Antibody variants against an IclR-type helix-turn-helix protein

The target is a protein containing an IclR-type helix-turn-helix domain, a fold associated with DNA binding. Its site spans helices and neighboring loops, mixing acidic side chains with nonpolar surface.

Target sequence: MPSLSRDTQRKYDIIRAIDHMDRPSLQDISEATGIPAGTVKRQLTSIREEFKVKILFIRDPSSPEGAMGYYALEGWGILDPNSFRVHFGDSTS

Starting antibody Fv: VH: EVQLVESGGGLVQPGGSLRLSCAASGFTFSDYYMNWVRQAPGKGLEWVSWIDHAGDRIYYADSVKGRFTISRDNAKNSLSLQMNSLRDEDTAVYYCARGSRDGSSRRMDVWGQGTTVTVSS VL: DIQMTQSPSSVSASVGDRVTITCRASQGVGNLLAWYQQKPGKAPKFLIYAASKLYSGVPSRFSGSGSGTDFTLTISSLQPEDFATYYCLQYLSFPLTFGGGTKVEIK

The two are predicted to dock like this:
């Protein structure tokens, strides 16, 4: 693994979780990364801004006021998916 | 107290149908993802199906896909499993299991006592 | 699909023994691994999630470790109520898959 700042490592952990999991909720991402859910939300804002990664929150249709839903990785922005998965993804399949 | 109570098990012939129900109480049912898990006699646990809190996203094990239908009625606090084209290998205890609202949606924290389905000629 | 292999299939142990159970995934599952305890004729009980975190009310003699493909459940000092079958569950991807189980028996 390349040496990354702790802040960048957290952002990559979040991207990796969304890439690996099928339609993860906020709590799924929080548990997979060990990052508190509130921090995950803040980091998602930064991930979108810094890497131009397109991460959508897809609200469940019956959810009151969008309280529940899942995240989808719809675009990689400035990141290359193959390079990201080779260097920062789980190498074990 | 959080409770899940399965019902609807019984003896059925191969090719038959059966509908299982799970009554939920002691929590806000509509906030939780739900699962069915089965256990054949003397065997291990096998995950069968998962449904999100709204009933929009659904997954099945390959062994039951196309034959079983999971559904929920949040107004009645009930989970259902419609089982069609039953086979001998579907013989098992069927458990209703709750996914965690405040943790991962995919792991199960509360289980019912199970209902027995026997598929036999 | 991710296959989960548990070993041993059974273990005989005495009260007070340290018992270790392993679970191996055919593909990496990160830390998304849970452990369940099941006594005969009863529904499974939730023990451990995220590989190492104890569920509320679970005695501290239970611990979990591992990540990726190799996971361990340890009971540091076996008690009479711990004789049961233990299952791991990977919950990274659908279909969700359990290990085959490990039966812990009194010696």
């Amino acid at each position: 693994m390349p040496s990354l700042s702790r802040d960048t490592q957290r952002k990559y952990d979040i991207i990796r979780a969304i890439d690996h999991m099928d339609r993860p909720s906020l709590q799924d991402i929080s548990e997979a990364t060990g990052i508190p859910a509130g921090t995950v939300k803040r980091q998602l804002t930064s991930i979108r801004e810094e890497f131009k990664v397109k991460i959508l929150f897809i609200r469940d249709p019956s959810s009151p006021e969008g309280a529940m839903g899942y995240y989808a990785l719809e675009g990689w922005g400035i990141l290359d998916p193959n390079s990201f998965r080779v260097h920062f993804g789980d190498s074990t399949s | 107290e959080v409770q899940l109570v399965e019902s609807g098990g019984g003896l059925v012939q191969p090719g038959g149908s059966l509908r299982l129900s799970c009554a939920a109480s002691g929590f806000t049912f509509s906030d939780y993802y739900m699962n069915w898990v089965r256990q054949a006699p003397g065997k291990g646990l096998e995950w069968v199906s998962w449904i999100d809190h709204a009933g929009d996203r659904i997954y099945y094990a390959d062994s039951v896909k196309g034959r079983f239908t999971i559904s929920r009625d949040n107004a009645k606090n009930s989970l259902s499993l419609q089982m069609n084209s039953l086979r001998d290998e579907d013989t098992a205890v069927y458990y209703c299991a709750r996914g965690s609202r405040d943790g991962s949606s995919r792991r199960m924290d509360v289980w019912g006592q199970g209902t027995t389905v026997t598929v036999s000629s | 699909d991710i296959q989960m292999t548990q070993s041993p299939s059974s273990v005989s142990a005495s009260v007070g023994d340290r018992v270790t159970i392993t679970c191996r995934a055919s593909q990496g599952v990160g830390n998304l691994l849970a452990w369940y305890q099941q006594k005969p004729g009863k529904a499974p009980k939730f023990l451990i999630y995220a590989a190492s975190k104890l569920y509320s009310g679970v005695p501290s003699r239970f611990s979990g470790s591992g990540s990726g493909t190799d996971f361990t459940l340890t009971i540091s000092s076996l008690q009479p109520e711990d004789f049961a079958t233990y299952y791991c569950l990977q919950y990274l991807s659908f279909p969700l898959t359990f290990g085959g189980g490990t039966k812990v028996e009194i010696k």

The structures and binding effects described here, however plausible, are computed rather than measured. Numbering is sequential along each chain; antibody residues are marked VH or VL, and unmarked residues are the target's. Each variant is built on and compared with the reference, the best design so far.

We first combine VH D52H, VL G28N and VL Y91H. The predicted outcome is a steep decline in binding. In the reference, VH Asp52 lies near the like-charged Asp60, VL Gly28 grazes Thr92, and VL Tyr91 packs against and hydrogen-bonds to Glu31. Losing the tyrosine may matter, but the variant cannot be placed reliably and no mutation can be singled out.

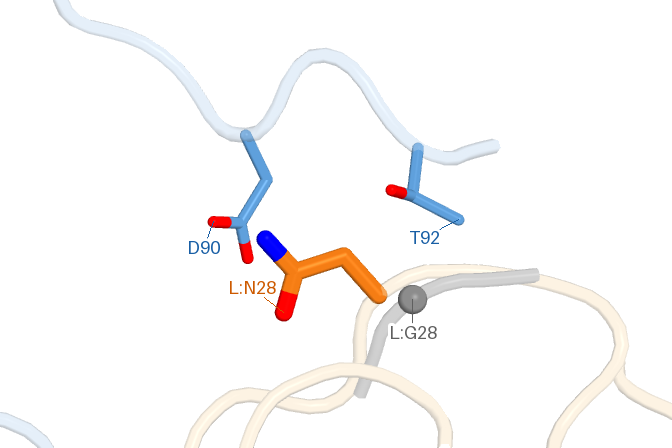
VL G28N is overlaid on the reference near Asp90 and Thr92, with the old residue gray, the new orange and the target's residues blue. These views use one predicted model apiece and draw its polar contacts as dashes; the text counts only contacts that most of the models share.

If VH R107Q goes ahead, the reference is expected to remain by far the better binder. VH Arg107 forms a salt bridge with Glu31, which neutral glutamine cannot reproduce. No dependable complex emerges, suggesting that this charge pair anchors the antibody.

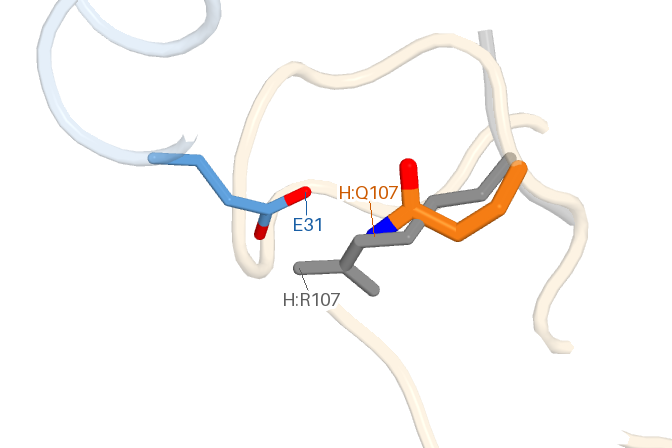
VH R107Q is overlaid on the reference beside Glu31.

The variant with VH D56E, S104P and R107S is a much weaker predicted binder than the reference. The original residues respectively touch Pro61, hydrogen-bond to Asp28 and pair with Glu31. The new arrangement is uncertain, though losing the arginine again could be enough.

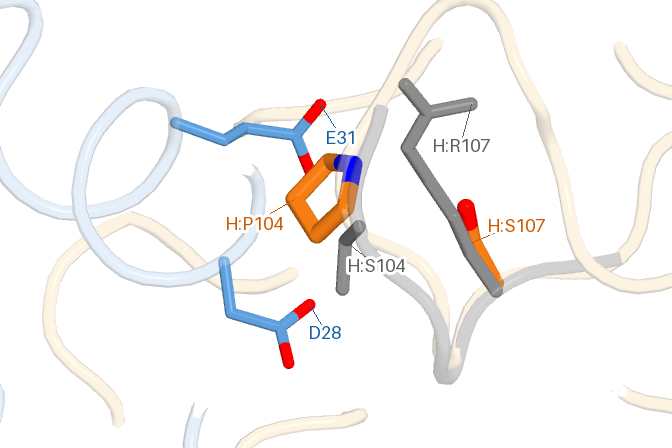
VH S104P and R107S are overlaid on the reference near Asp28 and Glu31.

After VH D52S, VH R106F and VL L92F, computed affinity falls sharply. Serine removes a charge near Asp60, and VL Leu92 only brushes His20 and Met21. VH Arg106 has more to lose: phenylalanine might mimic its packing against Met21, but not its hydrogen bond to the Asp22 backbone or salt bridge with Asp28. Without a reliable structure, this remains an inference.

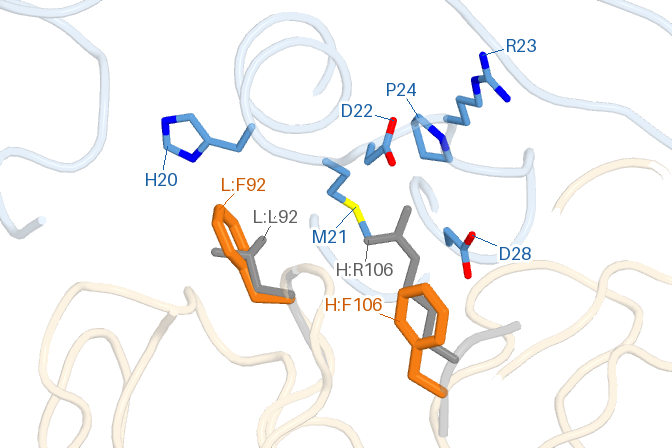
VH R106F and VL L92F are overlaid on the reference near His20, Met21, Asp22 and Asp28.

Consider VH Y33H. It hurts predicted binding. The tyrosine lightly touches Ser25, Asp60 and Gly69, whereas histidine makes no lasting contact, and VH Arg57 leaves Tyr70. The larger ring may support the surrounding interface.

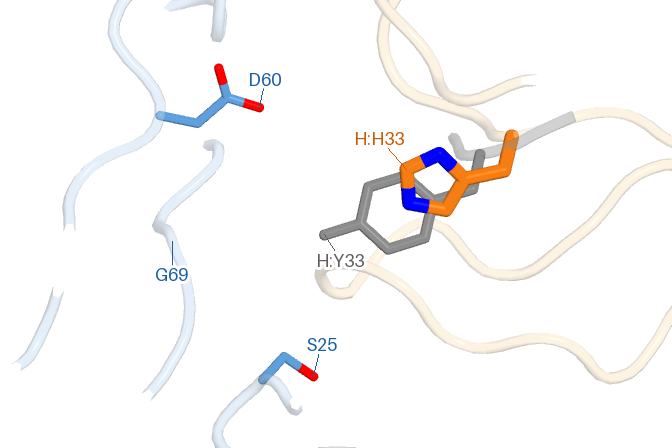
VH Y33H is shown with Ser25, Asp60 and Gly69.

Once VH R106S, VL Q27F and VL G28A are introduced, the antibody is predicted to bind more loosely. It shifts, with VL Phe27 reaching His20 and Asp90 while VL Ala28 merely grazes Thr92. VH Ser106 keeps none of the arginine's contacts, a loss the new packing apparently cannot offset.

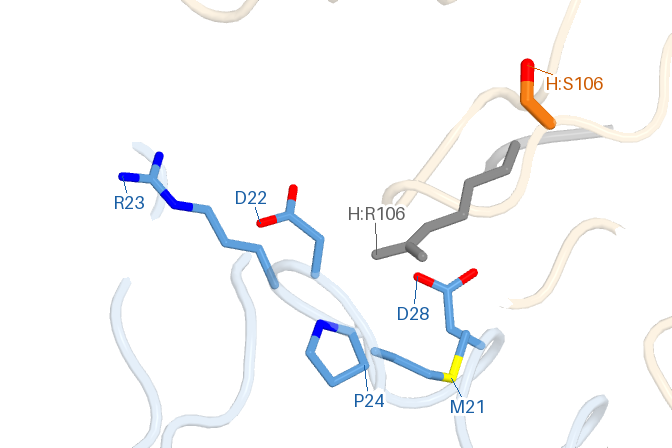
VH R106S is shown with Met21, Asp22 and Asp28.

Next we make VL F94R. The result is a large drop in modelled binding. A glancing contact with Asp22 becomes a salt bridge, but the antibody moves, losing the VH Ser105 side-chain hydrogen bond to Asp28 and VH Arg57 packing against Tyr70. An attractive charge pair may cost more elsewhere than it earns.

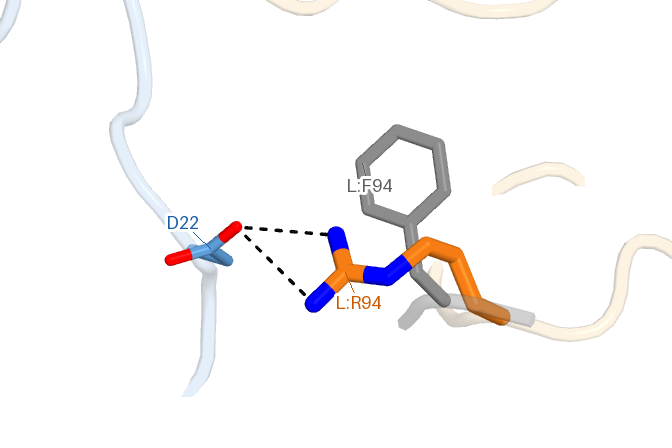
VL F94R is shown beside Asp22.

If we combine VH D102S, VH G103W and VL G30L, the reference is predicted to be outperformed. Both VH positions previously skimmed Gln27; now VH Ser102 has no stable contact and VH Trp103 rests against Asp60 and Pro64. VL Leu30 meets Arg16, Ala17 and Ala32, where glycine held nothing. The antibody shifts, pairing VH Arg57 with Asp22 and separating VH Asp52 from Asp60. Replacing glycines with bulky side chains plausibly buries more surface, although the credit cannot be divided. This variant becomes the reference.

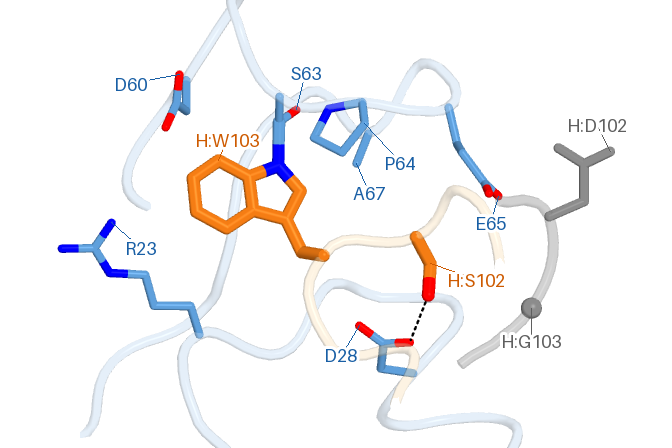
VH G103W and D102S are shown near Asp28, Asp60 and Pro64, with the earlier antibody superimposed.

Set against this reference, the variant with VH R57F, S104T and R106K is a weaker predicted binder. Threonine turns a light touch on Asp28 into packing and a hydrogen bond. However, phenylalanine gives up the Asp22 salt bridge and lysine loses the bond to that residue's backbone, so a looser hold on Asp22 may be responsible.

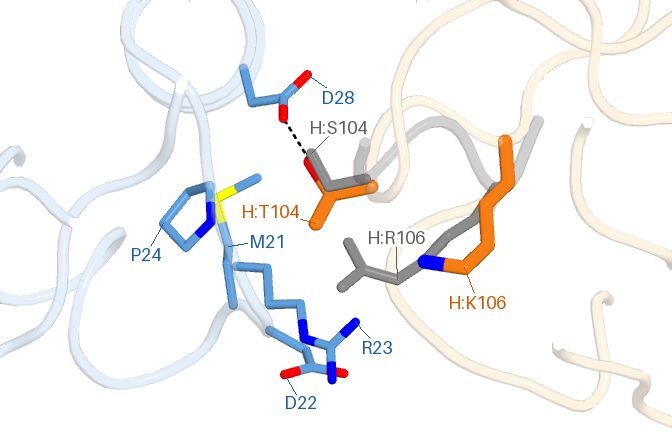
VH S104T and R106K are shown with Met21, Asp22 and Asp28.

After VL L32N, the antibody shows a loss in computed affinity. Leucine lies against Met21, Glu31 and Ala32, while asparagine keeps only Ala32, and VL Tyr91 loses its hydrogen bond to Glu31. A polar amide seems a poor substitute for hydrocarbon on this patch.

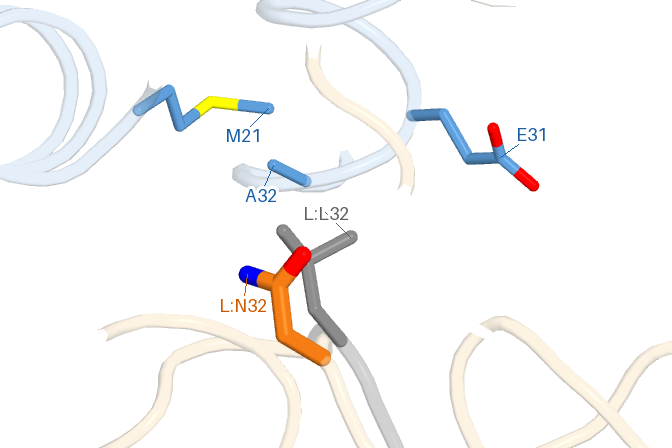
VL L32N is shown with Met21, Glu31 and Ala32.

Now take VH R101Y. It leaves predicted binding about the same. Arginine hardly reaches Glu65, whereas tyrosine packs against Gln27 and hydrogen-bonds to Asp28. The cost of removing water from these polar groups may cancel the gain, and the mutation is not kept.

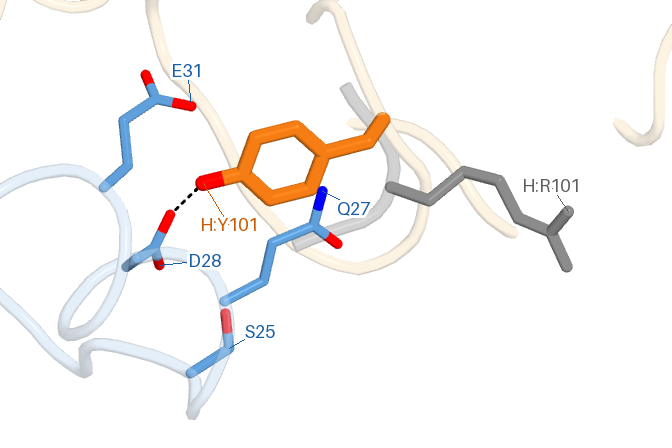
VH R101Y is shown near Gln27 and Asp28, with the earlier antibody superimposed.

With VH R101K instead, the antibody is expected to bind more tightly. Lysine only skims Pro64 and Glu65, so its own contacts do not explain the result. Elsewhere, VL Leu30 reaches Met21, and VH Ser104 bonds to the Asp22 backbone as VH Tyr59 and VH Arg106 lose their bonds to that residue. The lysine is carried forward.

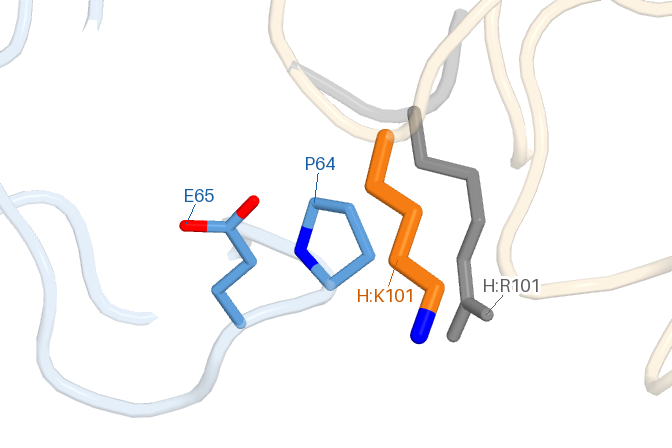
VH R101K is shown with Pro64 and Glu65.

We make the same exchange at another position, VH R106K. The outcome is a decline in predicted binding. Here the arginine only brushes Asp22 and lysine has no persistent contact, which explains little. Arginine's longer reach and broader hydrogen-bonding group may matter beyond its charge.

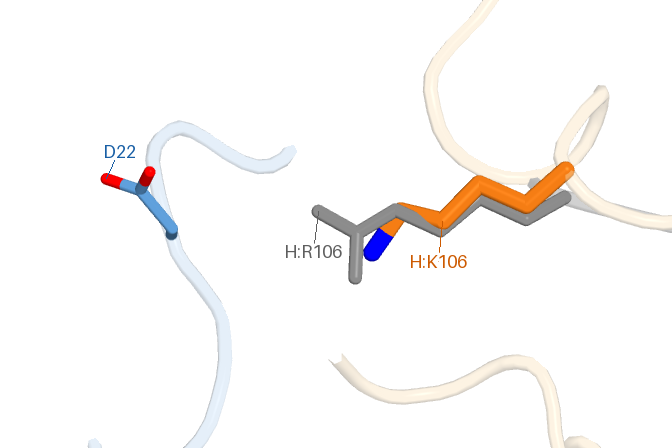
VH R106K is shown beside Asp22.

If VL N31L goes ahead, the variant is predicted to outperform the reference. Both residues pack against Ala32 and bond to it backbone to backbone, so the local contacts look alike. The antibody resettles, however: VH Tyr59 regains Asp22 and the VH Trp103 backbone bonds to Ser25, while VH Ser102 and VH Ser104 lose hydrogen bonds. Leucine may better suit the nonpolar alanine, and it joins the reference.

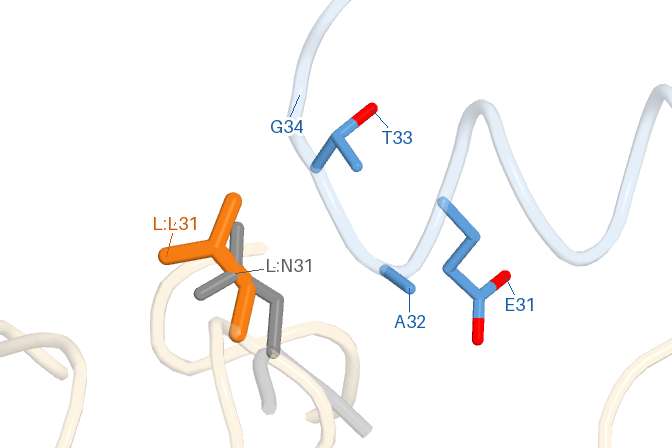
VL N31L is shown with Glu31, Ala32, Thr33 and Gly34.

The variant with VH H53Y, VH S102T and VL L31K is a weaker binder than the reference in the prediction. Tyrosine extends histidine's contacts with Ser62 and Pro64 to Asp60 and Ser63, threonine closes on Pro64, and lysine packs against Thr33 and Gly34 instead of Ala32. Meanwhile VH Ser105 loses its hydrogen bonds to Asp28 and Glu31, which may be worth more than the added loop contacts.

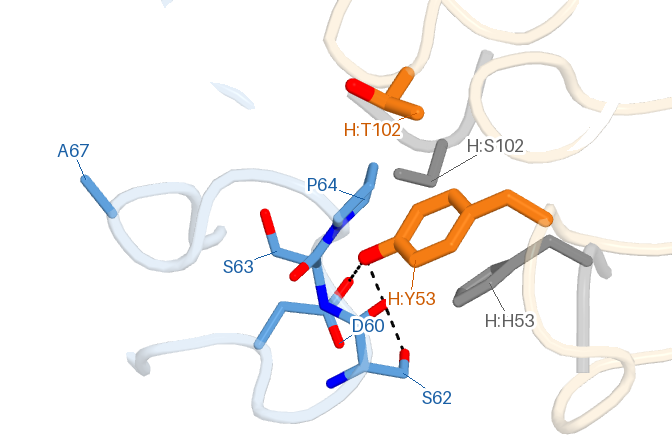
VH H53Y and S102T are shown with Asp60, Ser62, Ser63 and Pro64.

After VH H53F, VH Y59W and VL L30T, modelled affinity is far lower. Phenylalanine packs along the loop but cannot keep histidine's bond to the Ser62 backbone, and tryptophan loses tyrosine's bond to Asp22. VL Leu30 spans Asp13, Arg16, Ala17, Ala32 and Phe88, of which the shorter threonine retains only Ala32. VH Ser105 again loses its hydrogen bonds, so several losses probably add up.

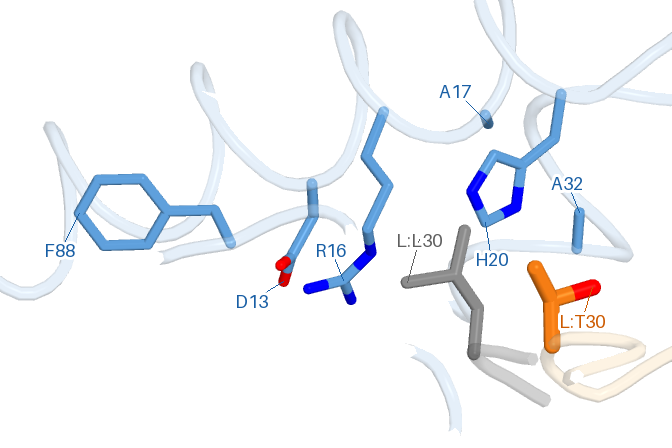
VL L30T is shown with Asp13, Arg16, Ala17, Ala32 and Phe88.

Consider VH R57S, VH Y59F and VL L30K together. They severely hurt predicted binding. The VH mutations remove the groups that form a salt bridge and a hydrogen bond with Asp22, while lysine brings positive charge to the leucine's niche beside Arg16. Any of these could contribute, but the modelled complex is too uncertain to tell.

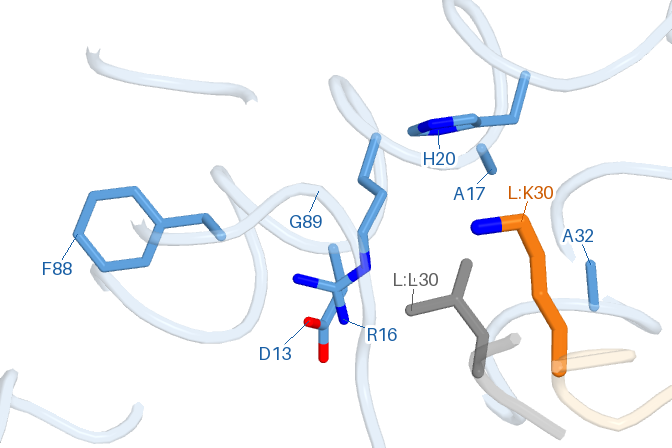
VL L30K is overlaid on the reference near Asp13, Arg16, Ala17, Ala32 and Phe88.

The best design overall carries VH R101K, D102S and G103W with VL G30L and N31L. Its interface is modelled with confidence, and its predicted binding is far better than the starting antibody's.

Final sequence: VH: EVQLVESGGGLVQPGGSLRLSCAASGFTFSDYYMNWVRQAPGKGLEWVSWIDHAGDRIYYADSVKGRFTISRDNAKNSLSLQMNSLRDEDTAVYYCARGSKSWSSRRMDVWGQGTTVTVSS VL: DIQMTQSPSSVSASVGDRVTITCRASQGVLLLLAWYQQKPGKAPKFLIYAASKLYSGVPSRFSGSGSGTDFTLTISSLQPEDFATYYCLQYLSFPLTFGGGTKVEIK

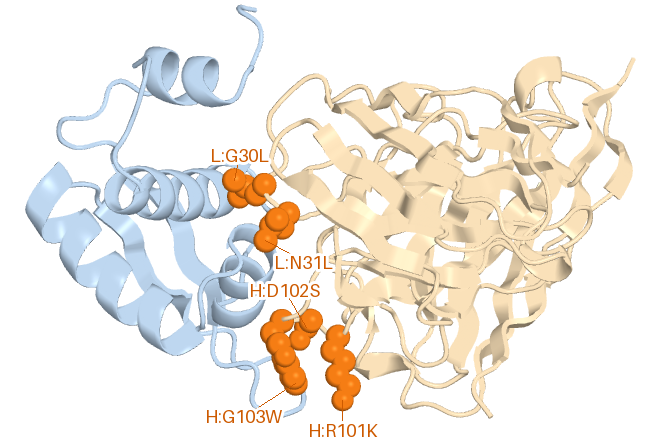
The final complex shows the target in pale blue and the antibody in pale orange, with side chains that differ from the start as orange spheres.

Against this target, the predictions favor positive charges and hydrogen-bond donors facing Asp22, Asp28 and Glu31. Single mutations support arginine at VH 107, paired with Glu31, and at VH 106, where even lysine falls short. VH Arg57 and VH Tyr59 hold Asp22 and VH Ser105 links Asp28 with Glu31, though their individual worth is untested. At the periphery, they prefer lysine at VH 101 and tyrosine over histidine at VH 33.

They also favor nonpolar packing around Ala17, Met21 and Ala32, supplied by leucines at VL 30, 31 and 32, with VH Trp103 lying against Gln27 and Ala67. The evidence for VL Leu30 and VH Trp103 comes only from combined mutations. They argue against replacing the anchoring arginines, putting polar or charged residues in the leucine patch, and adding contacts, such as a salt bridge from VL 94, at the expense of existing bonds to Asp28 and Glu31.